Mutating a minibinder against a Helicobacter methyltransferase

Our target is methylated-DNA--[protein]-cysteine S-methyltransferase from Helicobacter.

Here is the target sequence: MLNHYGGLYKSLIGDIGIMIYKDRIVNIEIFAKDAKPLHSIETYKNLKENPISKQTIKALTLYLSGKIPLDMQHKSNISLQLFLNGSVFQKDVWNALLRIPYGETRSYKDIAKEIGKPNAMRAVGSACKKNPILFFIPCHRVINSNGNMGGYRAGLDIKKHLLMLETGVKFTI

And here is the starting binder: MKEKIGKVEIERKGDKIIVYVPEDEVEYALGIGFYLKEKLKGKVKKVEFVVTEKQLKEFKKLLKEN

Modelled complex:
């Protein structure tokens, strides 16, 4: 792809595909059990790295190891820019997701209300499934108001992992 | 005081919620814990999950580090 940069990177939770266009992150996906990537793994293998893709995987590595929060409102993320390609409704949803702080959750109902479409919970869920930039657009932070985990494009095991990482919950016998 | 939401028992101790994870509704119990932590923030600071040894082993695999 002309003017696209990125790569395929190993991580604690699987191989991460990063795609950069015009100095903005356009895709982040994971290749793991139960994941439903939008692009093939070969697409990412054929991309050339640039400074932004290297900075992106560095931030993700620190986040996944629990060393930094990942929050687009946080200073450490100020130099990484996202490009959102989708419908007006999808962008409204993804922008609402970007406002969910690290370690917090929202319900699908909460997101629907925030974007001024309180009856659109199923459509919010669909937009979450189409999230082009995993982790930075934190659709893993959305659960149903009844406690049901809902879905996640990278699979429920990774969603559980990310929520446990961010919330710092404890397990006892 | 223990309460139930479906099959999931919960107990509040000060600023902590304890969620007793049933064997057959693990994902639901986790979701309840995350939901309650958010809904009760300001009153609740911690959520703990009481699990079996088998479940703890599975969760350690999900949380493995390095």

Every structure and every effect on binding here is a computer's prediction, with no measurement behind it.

1. We begin with Phe34Leu. In the binder's first helix, Phe34 rests against the target's Met149, Leu163, Met164 and Thr167. Should this mutation be made, recognition of the target is predicted to deteriorate, so the starting design remains our parent. No reliable binding pose emerges. Leucine may be too small for this largely hydrophobic patch.

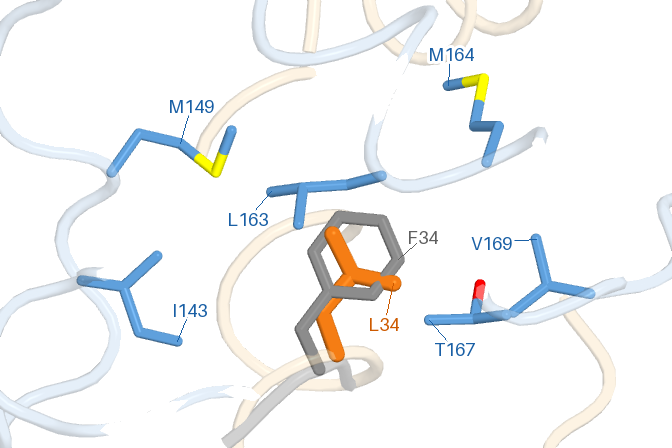
Phe34Leu is overlaid on the parent's pose, with the old side chain gray, the new one orange, and target residues including Met149, Leu163 and Met164 blue. These views use one predicted model apiece and draw its polar contacts as dashes; the description keeps to bonds found in a majority of the models.

2. Phe34Asp offers that same patch a carboxylate. The thing to know about this mutation is that it weakens the predicted interaction, and we drop it. The binder cannot be placed with confidence, probably because burying a charge among nonpolar side chains is costly.

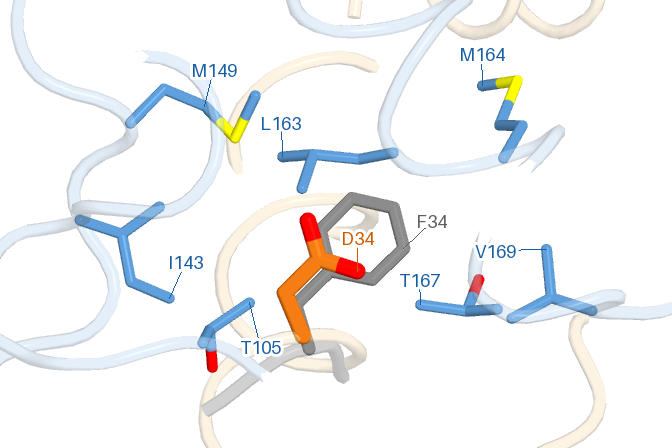
Phe34Asp is overlaid on the parent's pose beside target Met149, Leu163 and Met164.

3. Phe34Met trades the ring on that patch for a flexible hydrophobic chain. This variant, scored against the target: a loss in predicted affinity, so Phe34 stays. Again the pose is uncertain, suggesting that greasiness alone cannot replace a broad, rigid ring.

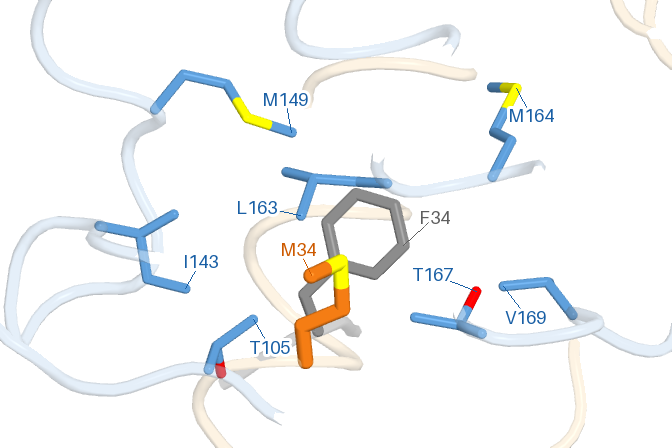
Phe34Met appears with target Met149, Leu163 and Met164.

4. Next is Tyr28Leu/Leu30Ala/Phe34Ser/Phe59Leu. Besides Phe34, it changes Tyr28, which grazes the target's Asn146 to Asn148 loop; Leu30, against target Lys160 and Met164; and the second helix's Phe59, against target Met164 and Phe171. Should these mutations be made, modelled recognition deteriorates, and we keep the parent. There is no dependable pose. Lost hydrophobic bulk is a plausible cause, though we cannot blame any single mutation.

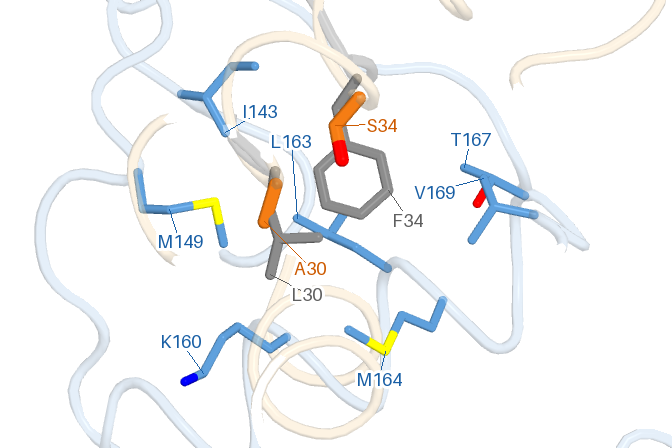
Phe34Ser and Leu30Ala are overlaid on the parent's pose near target Met149, Lys160 and Met164.

5. Ile32His alters a first-helix residue that only brushes target Asn146 and Gly147. What to know here is that the computed interaction weakens, so Ile32 stays. No convincing pose is found, which such faint contacts do not explain.

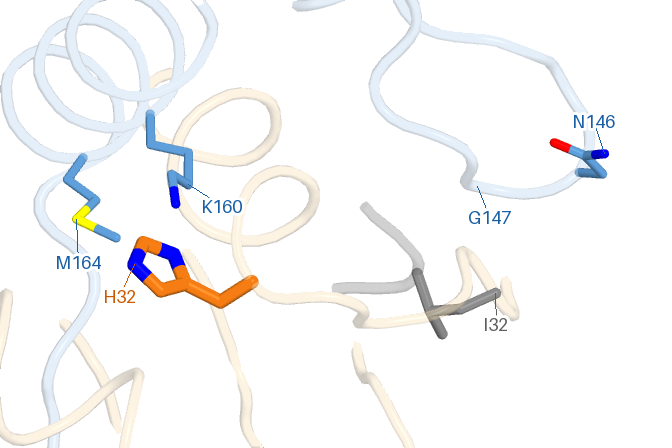
Ile32His is overlaid on the parent's pose near target Asn146 and Gly147.

6. Pro22Asp changes a binder loop residue with no consistent target contact. Scored against the target: a loss in expected affinity, and we retain proline. The pose is unresolved. Contacts offer no explanation, though proline may help shape the binder's own loop.

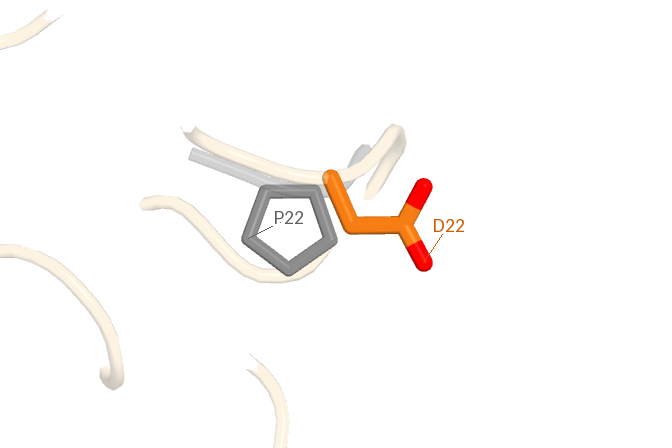
Pro22Asp is overlaid on the parent's pose, with no target residue near enough to draw.

7. Now take Glu27Asn. In the first helix, Glu27 lies against target Lys160 and forms a salt bridge with it. Should we make this mutation, predicted recognition improves, and the variant becomes the parent. Asn27 hydrogen-bonds to that lysine, while binder Tyr28 gains a hydrogen bond to the backbone of target Asn146. A shorter side chain may let the helix settle more comfortably.

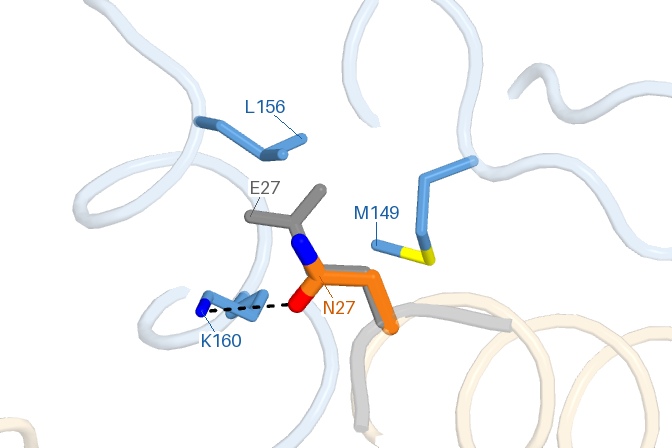
Glu27Asn appears with target Met149, Leu156 and Lys160.

8. Phe49Glu takes us to the binder's fourth strand. Phe49 touches target Val169 and Phe171, and its backbone pairs with those of target Lys170 and Thr172. The thing to know is that this mutation greatly weakens the predicted interaction, so we discard it. No trustworthy pose remains. A charge probably suits those hydrophobic neighbours poorly.

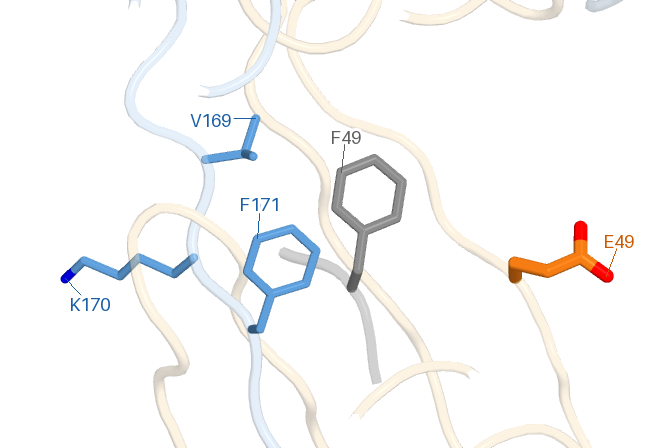
Phe49Glu is overlaid on the parent's pose beside target Val169, Lys170 and Phe171.

9. Tyr28Phe removes the hydroxyl from a residue that touches target Gly147 and hydrogen-bonds to target Asn146's backbone. The variant, scored against the target: a loss in computed affinity, so tyrosine stays. Phe28 meets target Gly147 and Asn148 without that bond, and binder Phe34 loses target Thr167. The hydroxyl seems useful in this parent.

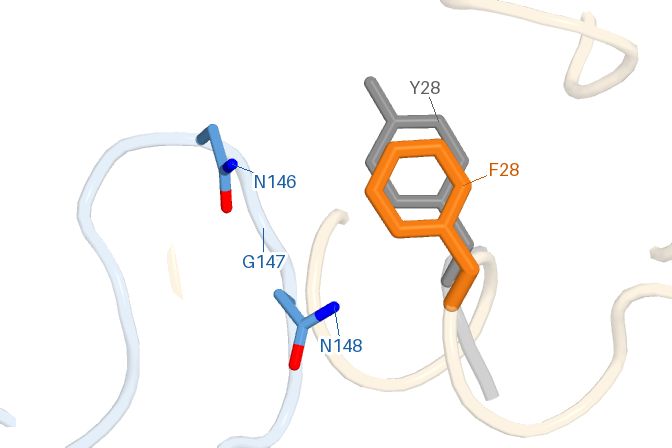
Tyr28Phe appears with target Asn146, Gly147 and Asn148.

10. Phe49Leu replaces the ring against target Val169 and Phe171 with a smaller hydrophobe. Should it be made, recognition is expected to improve, and we have a new parent. Leu49 keeps the strand pairing and touches target Phe171, which binder Val26 and Leu30 now reach too. Leucine may make room for the helix, apparently outweighing lost contacts that include binder Tyr28's hydrogen bond.

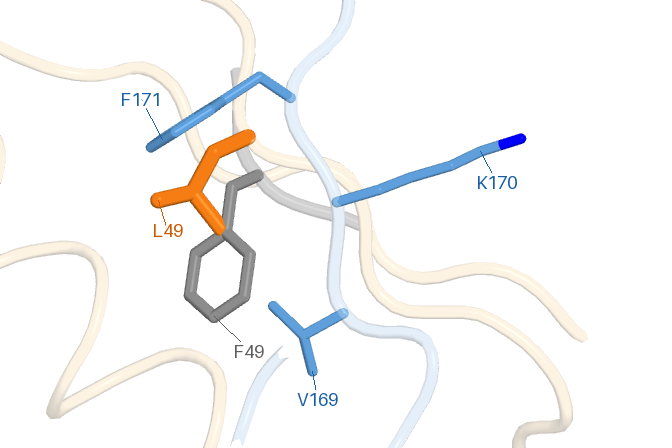
Phe49Leu appears with target Val169, Lys170 and Phe171.

11. Glu65Asp shortens a second-helix residue that forms a salt bridge with target Lys33. The point about this mutation is that it leaves the predicted interaction about the same, and the parent stands. Asp65 only skims the lysine, so the bridge probably contributes little.

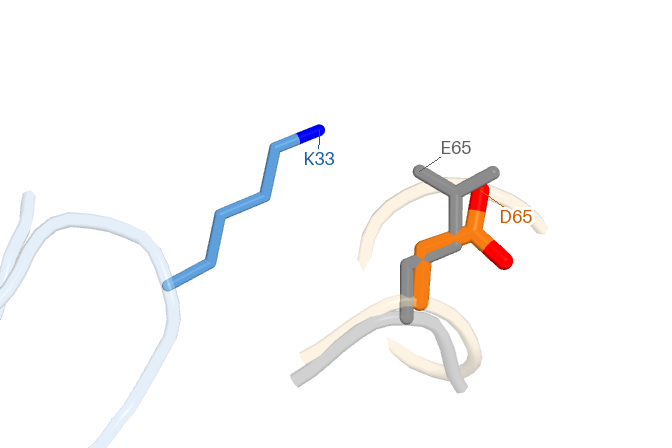
Glu65Asp appears with target Lys33.

12. Leu49Tyr puts a ring where leucine meets target Phe171. Scored against the target: a loss in modelled affinity, so we keep leucine. Tyr49 preserves the strand pairing and touches target Val169 and Phe171, but binder Val26 and Leu30 lose the latter. Although the second helix gains contacts, the ring may crowd the first helix away.

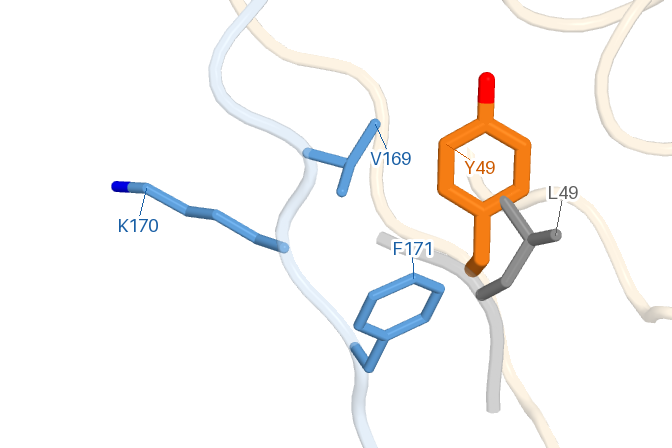
Leu49Tyr appears with target Val169, Lys170 and Phe171.

13. We return to Phe34Asp, in a parent whose Phe34 contacts target Met149, Leu163, Met164 and Val169. Should it be made here, predicted recognition deteriorates sharply, and the parent is unchanged. Once more there is no credible pose, consistent with a patch that tolerates charge poorly.

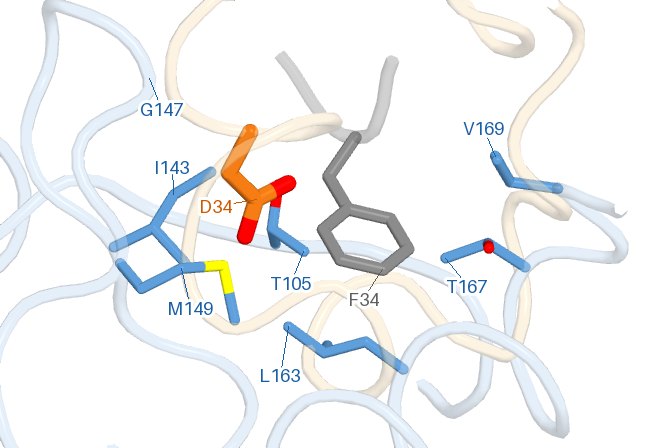
Phe34Asp is overlaid on the parent's pose near target Met149, Leu163 and Val169.

14. Consider Asn27Asp/Gly33Ala/Tyr35Leu/Glu48Lys. In the first helix, Asn27 hydrogen-bonds to target Lys160, Gly33 grazes target Val169, and Tyr35 leans on target Ser145; in the fourth strand, Glu48 touches target Lys170. The thing to know is that together these mutations strengthen the predicted interaction, so all are carried forward. Asp27 forms a salt bridge with target Lys160, while Ala33, Leu35 and Lys48 make only glancing contacts. The charge pair may help, as may alanine's preference for helices, but neither is tested alone.

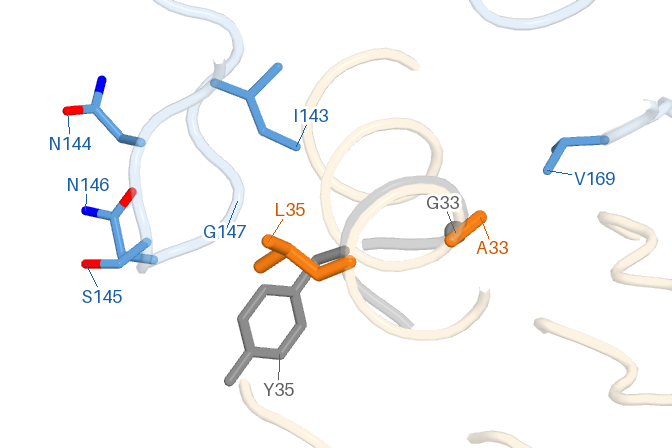
Tyr35Leu and Gly33Ala appear with target residues including Ile143, Ser145 and Val169.

15. Lys41Phe changes a binder loop residue that forms a salt bridge with target Glu104, near the like charge of target Arg106. This variant, scored against the target: a loss in predicted affinity, so lysine stays. Phe41 finds no lasting contact, and binder Glu38 loses its packing against target Thr105. The bridge seems worth the nearby repulsion.

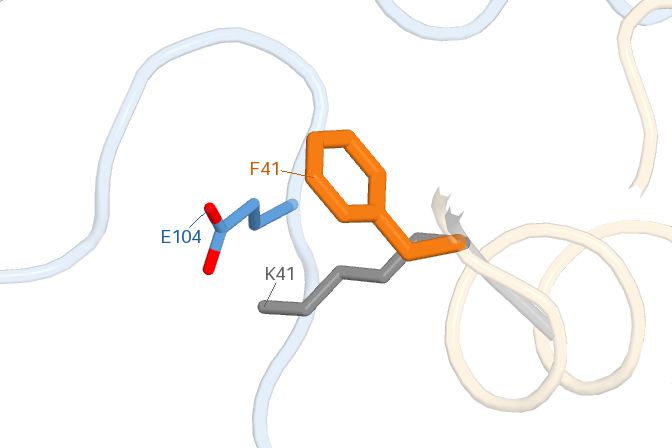
Lys41Phe appears with target Glu104.

16. Next comes Phe34Tyr/Leu35Val/Leu49Ser/Leu56Phe. Phe34 occupies its hydrophobic patch, Leu35 brushes the loop around target Ser145, Leu49 meets target Phe171, and the second helix's Leu56 touches target Phe171 and Ile173. Should all be made, computed recognition deteriorates severely, and we keep the parent. The binder has no well-defined placement. Hydroxyls at two hydrophobic sites could be responsible, but the effects cannot be separated.

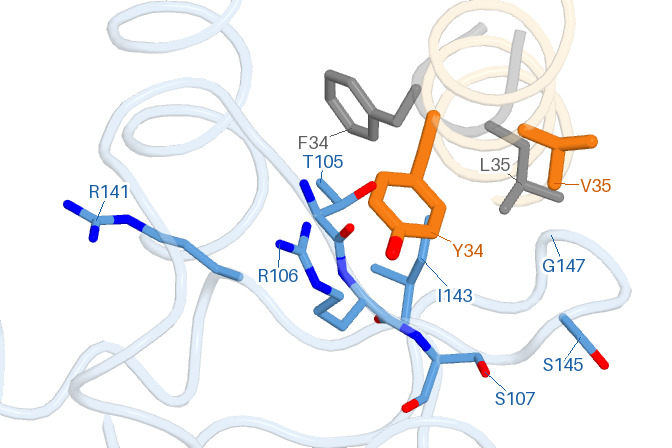
Phe34Tyr and Leu35Val are overlaid on the parent's pose near target Thr105, Ile143 and Ser145.

17. Asp27Tyr exchanges the salt-bridge partner of target Lys160 for an aromatic residue. What to know about this mutation is that it weakens the modelled interaction a great deal, so aspartate stays. Tyr27 lies against target Asp157 and Lys160 and hydrogen-bonds to the former. Since neutral asparagine is accepted here, bulk is a likelier problem than lost charge alone.

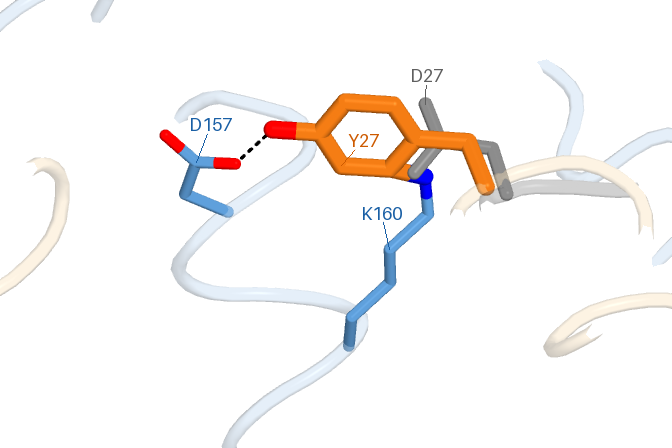
Asp27Tyr appears with target Asp157 and Lys160.

18. Leu30Phe enlarges a first-helix residue lying against target Lys160, Met164 and Phe171. Scored against the target: a gain in predicted affinity, and we adopt it. Phe30 keeps those partners and may fill the space between them better. Binder Tyr28 regains its hydrogen bond to target Asn146 and settles against target Gly147 and Asn148, while binder Val26, Asp27 and Leu56 give up some packing.

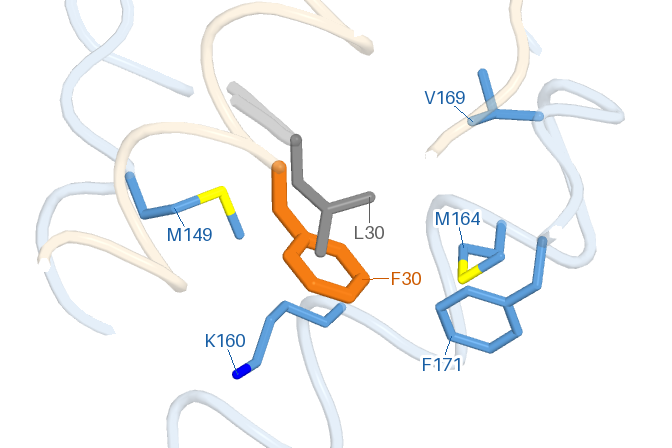
Leu30Phe appears with target residues including Lys160, Met164 and Phe171.

Our best design therefore carries Glu27Asp/Leu30Phe/Gly33Ala/Tyr35Leu/Glu48Lys/Phe49Leu. It is predicted to bind far better than the start, and its interface is modelled with confidence.

Here is its sequence: MKEKIGKVEIERKGDKIIVYVPEDEVDYAFGIAFLLKEKLKGKVKKVKLVVTEKQLKEFKKLLKEN

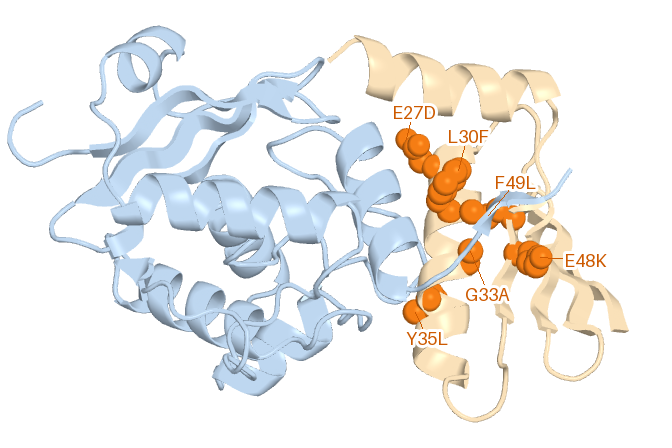
The whole final complex shows the target in pale blue and the binder in pale orange, with side chains that differ from the start as orange spheres.

So what does this target want? The predictions favor a hydrophobic centre, with binder Phe34 against target Met149, Leu163 and Met164, and binder Phe30 against target Met164 and Phe171. Alongside, a binder strand pairs with the backbone of target Lys170 and Thr172, and at its position 49 leucine is preferred to a ring. Binder Leu56 and Phe59 also cover target Phe171, though neither is tested alone.

Around that centre, the predictions favor a short polar or acidic side chain at binder position 27 for target Lys160, tyrosine at 28 for the backbone of target Asn146, and lysine at 41 for target Glu104. On the binder, they argue against replacing Phe34, Pro22 or Ile32, and most strongly against an acid at 34 or 49 or a bulky ring at 27.